The target is mitochondrial succinate dehydrogenase assembly factor 2 from Rhabditida.

Target sequence: MTFSSPATSTAAVEDLDMMRARLLYQSKKRGILENDILIGAFAERNLSKMNQEQLESYDKLINGEHMEWDLFYFMSGKKEPPADVANSSAFKLIKAFVDERQFAKK

Starting minibinder: GREAYLREVREIVDSRRDELVEKRRAGELSDDLLDLIIELRIAYAAEQLRRRYPGVSEEEAREIAREAAEELAAELRAIPQ

Predicted structure:
């Protein structure tokens, strides 16, 4: 057996801990400050509690094709999210987090 | 001193100020969204100040950040919807 015979190339495979670290970094580096703050705060409090399906859903959401202002409008409830966002398990968690934050402010 | 802290915090709070003004003029930022944006920026700027200057208390940092946000908040709220 050669050095390359292990079942997976570790350079191509991301384990859950690596995924959480990457997503935490990406959550804090958004295109508008409001999303740095909201998505970053969500990530700090919740990524460690999310299962693989939720983390994959989160990855698709925050690294997908939606504009940063649209994500903010969806999270704050000012625009109805499209079906891909509304059905995202990660988005449901973020929306609950943001709603709780807004409600507690009052 | 405090004046230096205020200048640094104001830079953070004023991030992309023109874009906020444009969104407000377009009717895309309700009063509730403005409240959220301003509070997010106050909390964030206070946290950044304390990371740079650990001797500043949380209460003082929030007070400075709130003061820094006053002009932005007033400008945005004055824009007709």
């Amino acid at each position: 057996m050669t050095f390359s015979s292990p079942a997976t190339s570790t350079a191509a495979v991301e384990d859950l801990d690596m995924m959480r670290a990457r997503l935490l970094y990406q959550s804090k580096k958004r295109g508008i400050l409001e999303n740095d703050i909201l998505i970053g705060a969500f990530a700090e409090r919740n990524l460690s509690k999310m299962n693989q399906e939720q983390l994959e859903s989160y990855d698709k959401l925050i690294n997908g094709e939606h504009m940063e202002w649209d994500l903010f409008y969806f999270m704050s409830g000012k625009k109805e999210p499209p079906a891909d966002v509304a059905n995202s398990s990660a988005f449901k968690l973020i929306k609950a987090f943001v709603d709780e934050r807004q409600f507690a402010k009052k | 001193g405090r004046e230096a802290y205020l200048r640094e915090v104001r830079e953070i709070v004023d991030s992309r100020r023109d874009e906020l003004v444009e969104k407000r003029r377009a009717g895309e930022l309700s009063d509730d969204l403005l409240d959220l944006i301003i509070e997010l920026r106050i909390a964030y700027a206070a946290e950044q100040l304390r990371r740079r200057y650990p001797g500043v208390s949380e209460e003082e940092a929030r007070e400075i950040a709130r003061e820094a946000a006053e002009e932005l908040a007033a400008e945005l709220r004055a824009i007709p919807q």

Every structure and every effect on binding below is a model's prediction, plausible perhaps, but not measured.

The first step is K23M, and the predicted effect is strongly negative. Lys23, in the binder's second helix, lies against target Trp69. Methionine keeps that contact and also reaches target Tyr73, while binder Glu28 loses its hydrogen bond to that tyrosine. The contacts don't explain a drop this large, and the starting design remains the parent sequence.

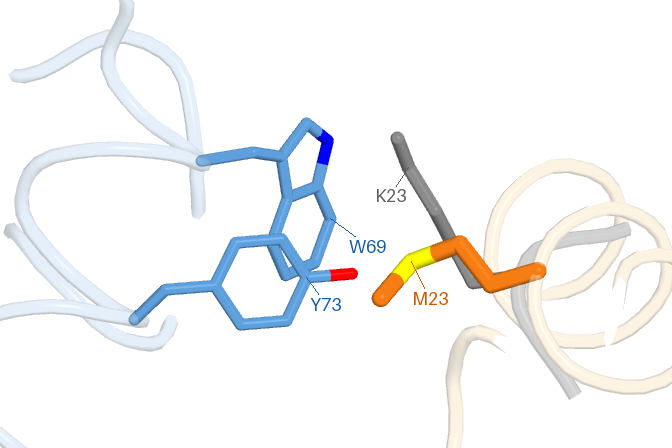
K23M beside target Trp69 and Tyr73, with the old side chain in gray, the new one in orange and target residues in blue. Here and below, any dashes link polar atoms that lie close in one sampled model; the discussion ignores those that don't recur across predictions.

Next comes S30D, which outperforms the parent sequence in silico. Ser30, in the binder loop before helix 3, only grazes target Lys78, whereas aspartate forms a salt bridge with it. That charge pair probably supplies the gain, perhaps helped by binder Ala43 meeting target Phe103. The Glu28 hydrogen bond disappears here too, so the binder can evidently do without it. S30D is carried forward.

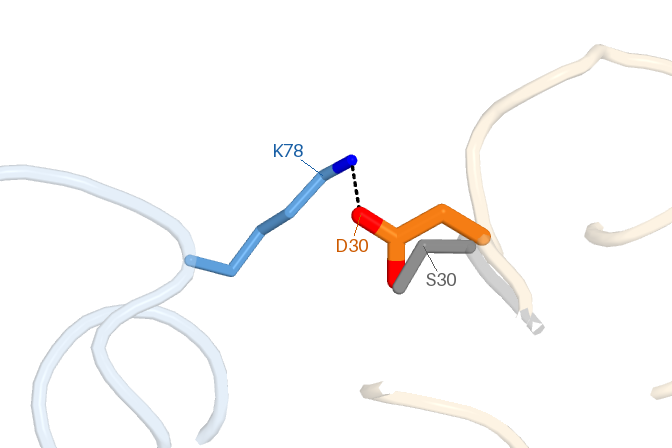
S30D with target Lys78.

With L33K, computed binding goes down sharply. Binder Leu33, early in helix 3, rests against target Phe72, Tyr73 and Lys78. The new lysine keeps the latter two but leaves Phe72, and binder Leu36 loses target Val98. A likely problem is the positive charge placed beside Lys78, where an acid has just helped. Leucine stays.

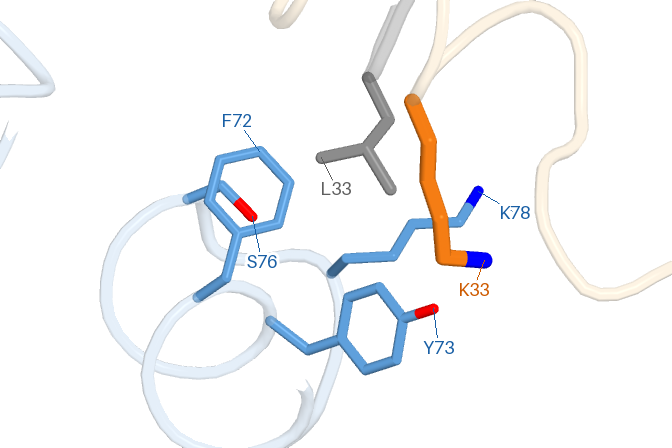
L33K among target Phe72, Tyr73, Ser76 and Lys78.

L40I+R41Q scores about level with the parent sequence and is not kept. In helix 3, isoleucine holds Leu40's contacts with target Ile37, Leu38, Phe72 and Phe103 and adds Glu34. Glutamine gives up Arg41's salt bridge to target Glu34, but binder Arg16 picks one up. One aliphatic side chain seems to stand in for another while a different arginine covers the acid, though the mutations could also be offsetting each other.

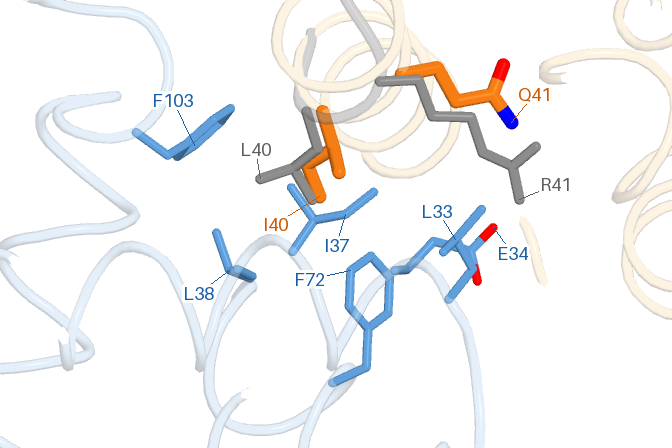
L40I+R41Q with target Leu33, Glu34, Ile37, Leu38, Phe72 and Phe103.

For L20R, the predicted effect is positive. Leu20, in binder helix 2, makes only glancing contact with target Glu34 and Trp69. Arginine forms a salt bridge with the first and lies against the second, a sensible fit for a long, charged side chain between an acid and an aromatic ring. Binder Leu40 also gains target Glu34, and binder Tyr44 gains target Leu33. The parent sequence now carries S30D+L20R.

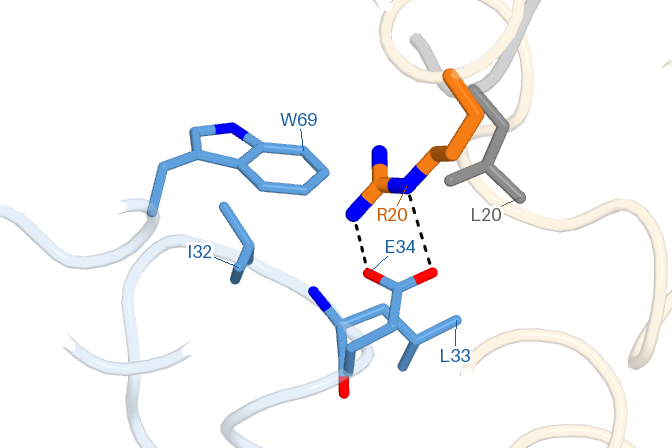
L20R near target Ile32, Leu33, Glu34 and Trp69.

E19Y+R62Y ranks far lower. In helix 2, tyrosine reproduces Glu19's hydrogen bond and packing with target Trp69. In helix 4, Arg62's hydrogen bond to the backbone of target Ala104 gives way to tyrosine contacts with target Lys105, including a backbone hydrogen bond. Meanwhile binder Arg20 loses Trp69 and Tyr44 loses target Leu33. The bulky rings may disturb their neighbours, but neither mutation can be blamed separately, and both are dropped.

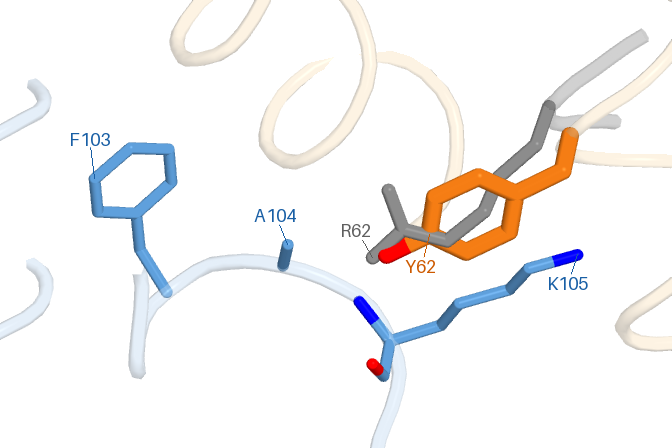
R62Y with target Phe103, Ala104 and Lys105.

A45S leaves computed binding essentially unchanged. Position 45 is in binder helix 3, but neither alanine nor serine makes lasting contact with the target, so the added hydroxyl presumably has nothing to offer the interface. The parent sequence keeps alanine.

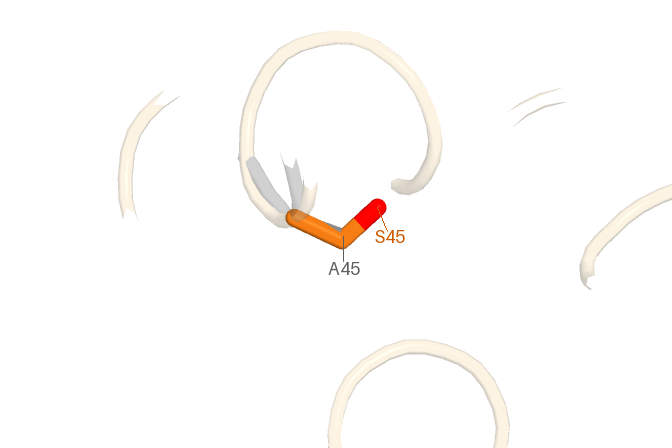
A45S, with no target residue close enough to draw.

The E39D step is also neutral in silico and is not adopted. Glu39, in binder helix 3, forms a salt bridge with target Arg101 and leans on both that residue and Phe103. The shorter aspartate loses the packing against Arg101 but retains the bridge and the Phe103 contact, which suggests that charge matters more than length here.

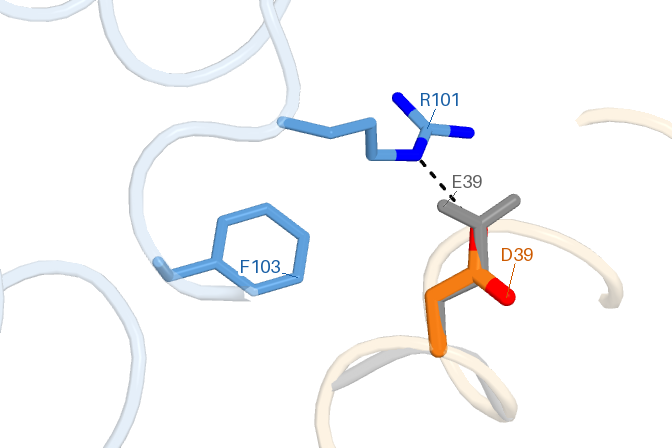
E39D with target Arg101 and Phe103.

L40K+E58P scores far below the parent sequence, and the model can no longer place the binder with confidence. Leu40 had been nestled among target Glu34, Ile37, Leu38, Phe72 and Phe103, and Glu58 in helix 4 had touched target Lys106. Burying a charge in a mostly hydrophobic patch is costly, and proline can disrupt a helix. Either could be responsible, and neither is kept.

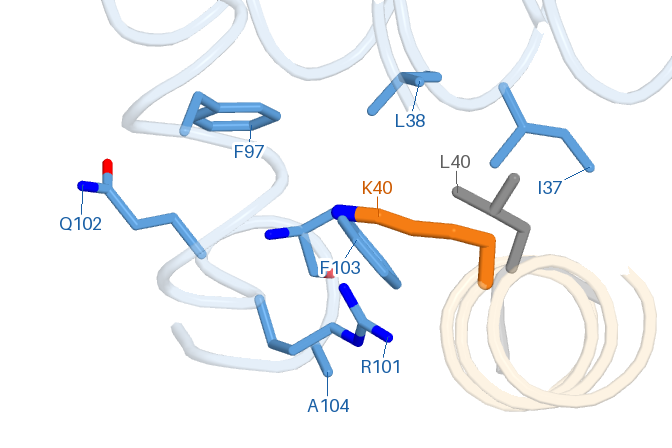
L40K laid onto the earlier design's pose, near target Ile37, Leu38, Phe97, Arg101 and Phe103.

The R41M variant underperforms badly in silico and is discarded. Methionine trades the salt bridge to target Glu34 for hydrophobic contact with target Leu33 and Ile37. Binder Arg20 also loses Trp69, Leu40 loses Glu34 and Tyr44 loses target Leu33. Since glutamine was tolerated here in an earlier pair, the lost charge may not be the whole story. This spot may prefer a polar residue, or the weakened neighbouring contacts may account for the drop.

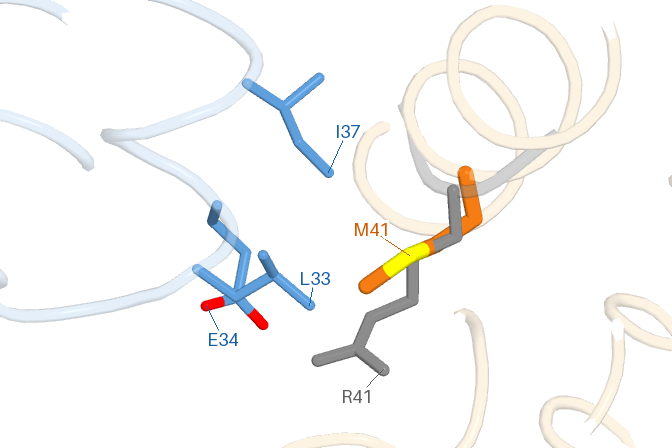
R41M with target Leu33, Glu34 and Ile37.

With R20K+A43M, the design ranks lower. Lysine preserves the salt bridge to target Glu34 and the contact with Trp69, and methionine in helix 3 presses on target Phe103, which Ala43 only brushed. Binder Leu40 loses target Phe72, however. Methionine might crowd the patch, or lysine might be a poorer fit than arginine, and the pair can't distinguish these. The parent sequence stands.

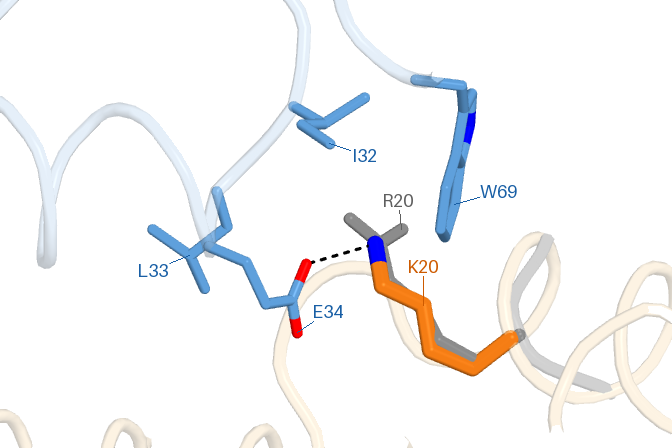
R20K near target Ile32, Leu33, Glu34 and Trp69.

The predicted effect of R20G+L36A is large and negative. Glycine removes the bridge to target Glu34 and hardly reaches Trp69. Leu36, in helix 3, had spanned target Phe72, Ser76, Val98 and Phe103, and alanine retains only Phe103. Binder Asp30 loses its bridge to Lys78, and Glu19 lets go of Trp69. Trimming both side chains plausibly strips too much from the interface, so both are restored.

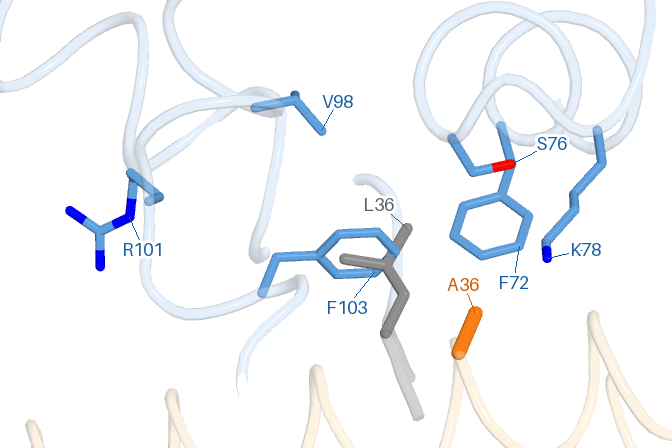
L36A with target Phe72, Ser76, Lys78, Val98, Arg101 and Phe103.

Computed binding also falls steeply for E19L+L36I, which is set aside. Leucine at 19 makes no lasting contact where glutamate had engaged target Trp69. Isoleucine at 36 keeps target Phe72 and Phe103 but exchanges Ser76 and Val98 for Ala104, and binder Glu39 loses Arg101 and Phe103. Branching closer to the backbone may shift how helix 3 sits, although that effect isn't separated from E19L.

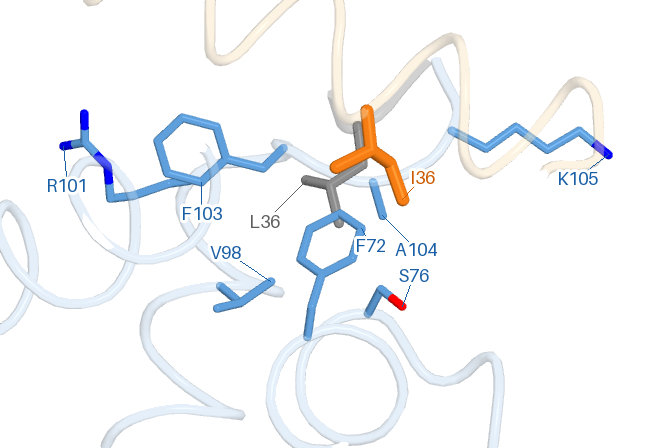
L36I among target Phe72, Ser76, Val98, Arg101, Phe103 and Ala104.

L33G ranks about the same as the parent sequence, which retains its leucine. Glycine gives up the contacts with target Tyr73 and Lys78 and merely skims Phe72 and Ser76, while the backbone of binder Glu28 gains a hydrogen bond to Tyr73. If the whole side chain is dispensable, L33K probably suffered from what lysine brought in more than from the missing leucine.

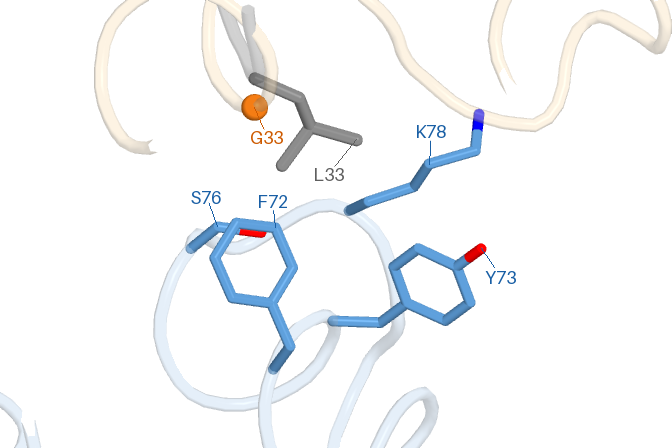
L33G with target Phe72, Tyr73, Ser76 and Lys78.

L36D scores below the parent sequence and goes no further. Aspartate finds a salt bridge with target Arg101 but abandons all of leucine's contacts with target Phe72, Ser76, Val98 and Phe103. This step changes position 36 alone, and it suggests that a new charge pair doesn't repay the loss of well-fitted hydrophobic packing.

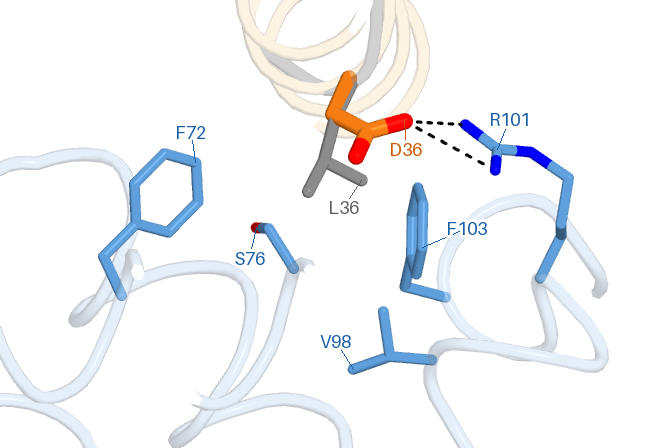
L36D with target Phe72, Ser76, Val98, Arg101 and Phe103.

For E28P, computed binding goes down by a wide margin. Binder loop residue Glu28 had only light contact with target Tyr73. The proline variant makes a backbone hydrogen bond there and brings binder Ala26 against Trp69 and Tyr73, but Arg20 loses its bridge to Glu34 and Glu19 loses Trp69. Proline's rigid backbone may reshape the loop at the expense of helix 2, and the mutation is not kept.

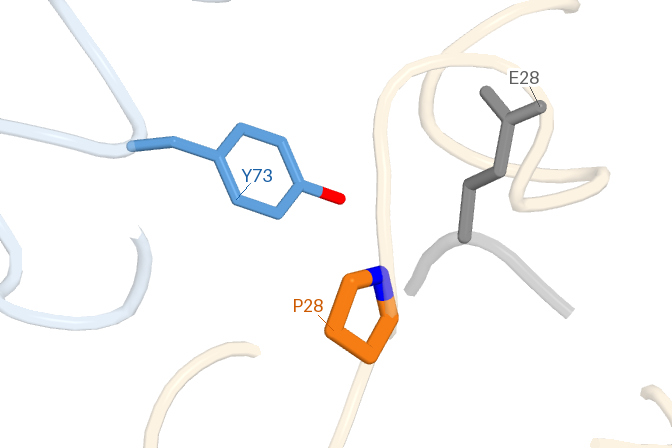
E28P with target Tyr73.

L40Y+R62K underperforms heavily in silico, leaving the parent sequence unchanged. Tyrosine still touches target Ile37, Leu38, Phe72 and Phe103, though not Glu34, and lysine fails to replace Arg62's hydrogen bond to the Ala104 backbone. Binder Leu36 loses Phe72 and Val98, and Glu39 loses Phe103. The larger ring may push these neighbours off the target, but the missing hydrogen bond could contribute too.

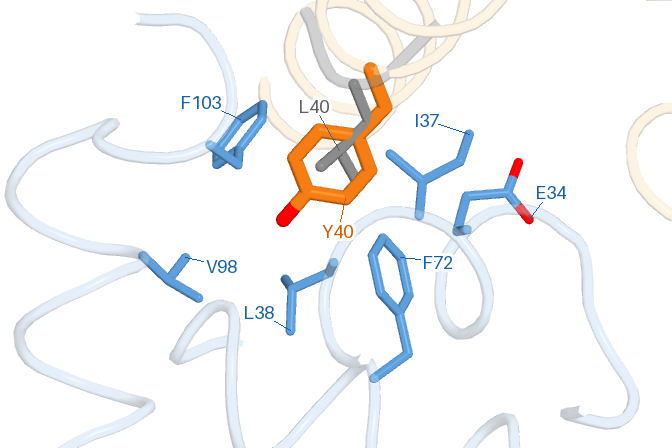
L40Y among target Glu34, Ile37, Leu38, Phe72, Val98 and Phe103.

S15D+R16S ranks higher and is carried forward. Both positions are in the binder loop before helix 2. Aspartate settles against target Leu33, which Ser15 had scarcely reached, while neither arginine nor serine at 16 holds a steady contact. Binder Glu19 loses its hydrogen bond and packing with Trp69, so those appear to be expendable. The contacts explain little of the gain, and neither mutation can take sole credit.

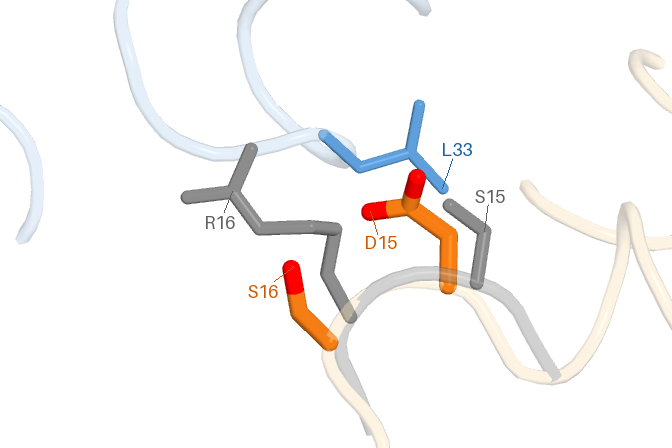
S15D+R16S with target Leu33.

With E39Y, the predicted effect is negative. Tyrosine stays against target Phe103 but loses both the salt bridge and the packing with Arg101, and binder Leu36 loses target Val98. Given that aspartate was tolerated, the likeliest reading is that this position benefits from an acid facing Arg101. Glutamate stays.

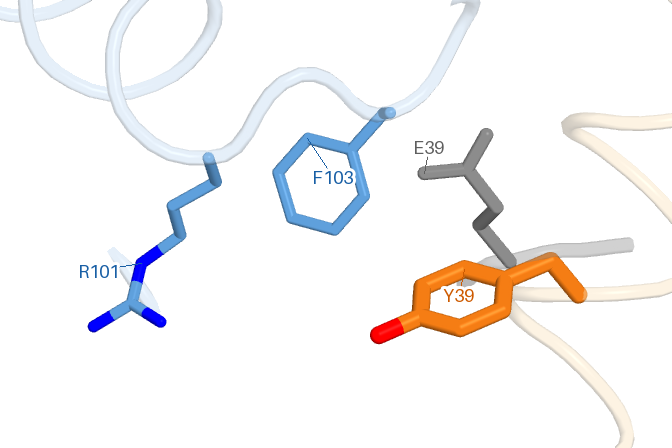
E39Y with target Arg101 and Phe103.

The best design overall carries S15D+R16S+L20R+S30D. It ranks far higher than the starting design in silico, and its interface is modelled with confidence.

Final sequence: GREAYLREVREIVDDSRDERVEKRRAGELDDDLLDLIIELRIAYAAEQLRRRYPGVSEEEAREIAREAAEELAAELRAIPQ

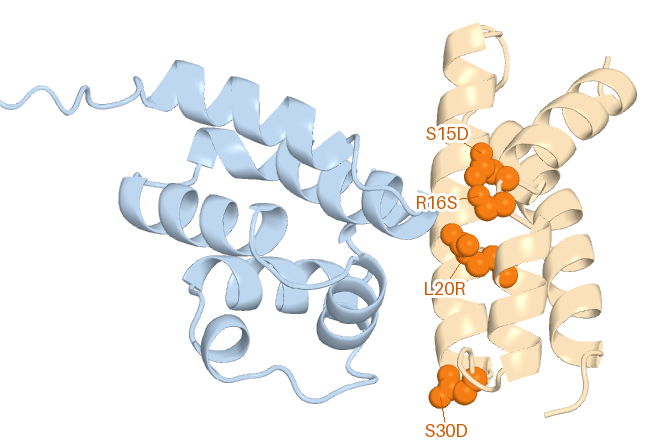
The final complex, with the target in pale blue, the binder in pale orange and side chains that differ from the start as orange spheres.

Against this target, the predictions favor a hydrophobic core on binder helix 3, ringed by complementary charges. Binder Leu36 covers target Phe72, Ser76, Val98 and Phe103, and Leu40 meets target Ile37, Leu38 and Phe103, with binder Ile37 and Tyr44 extending the surface. Leucine is the best-supported choice at 36, while leucine or possibly isoleucine suits 40. Around that core, the model prefers aspartate at 30 for target Lys78, either acid at 39 for Arg101, and arginine at 20 for Glu34 and Trp69. Arg41 beside Glu34, Lys23 against Trp69 and Arg62 at the Ala104 backbone are worth retaining, though Arg62 was only changed in pairs. Asp15 and Ser16 are supported only together, and binder position 45 appears permissive.

The predictions disfavor lysine at binder position 33, although glycine is tolerated there, along with aspartate at 36, tyrosine at 39, proline at 28 and methionine at 23 or 41. Lysine or tyrosine at 40 and alanine or isoleucine at 36 also look risky, with the caveat that each came with a second mutation.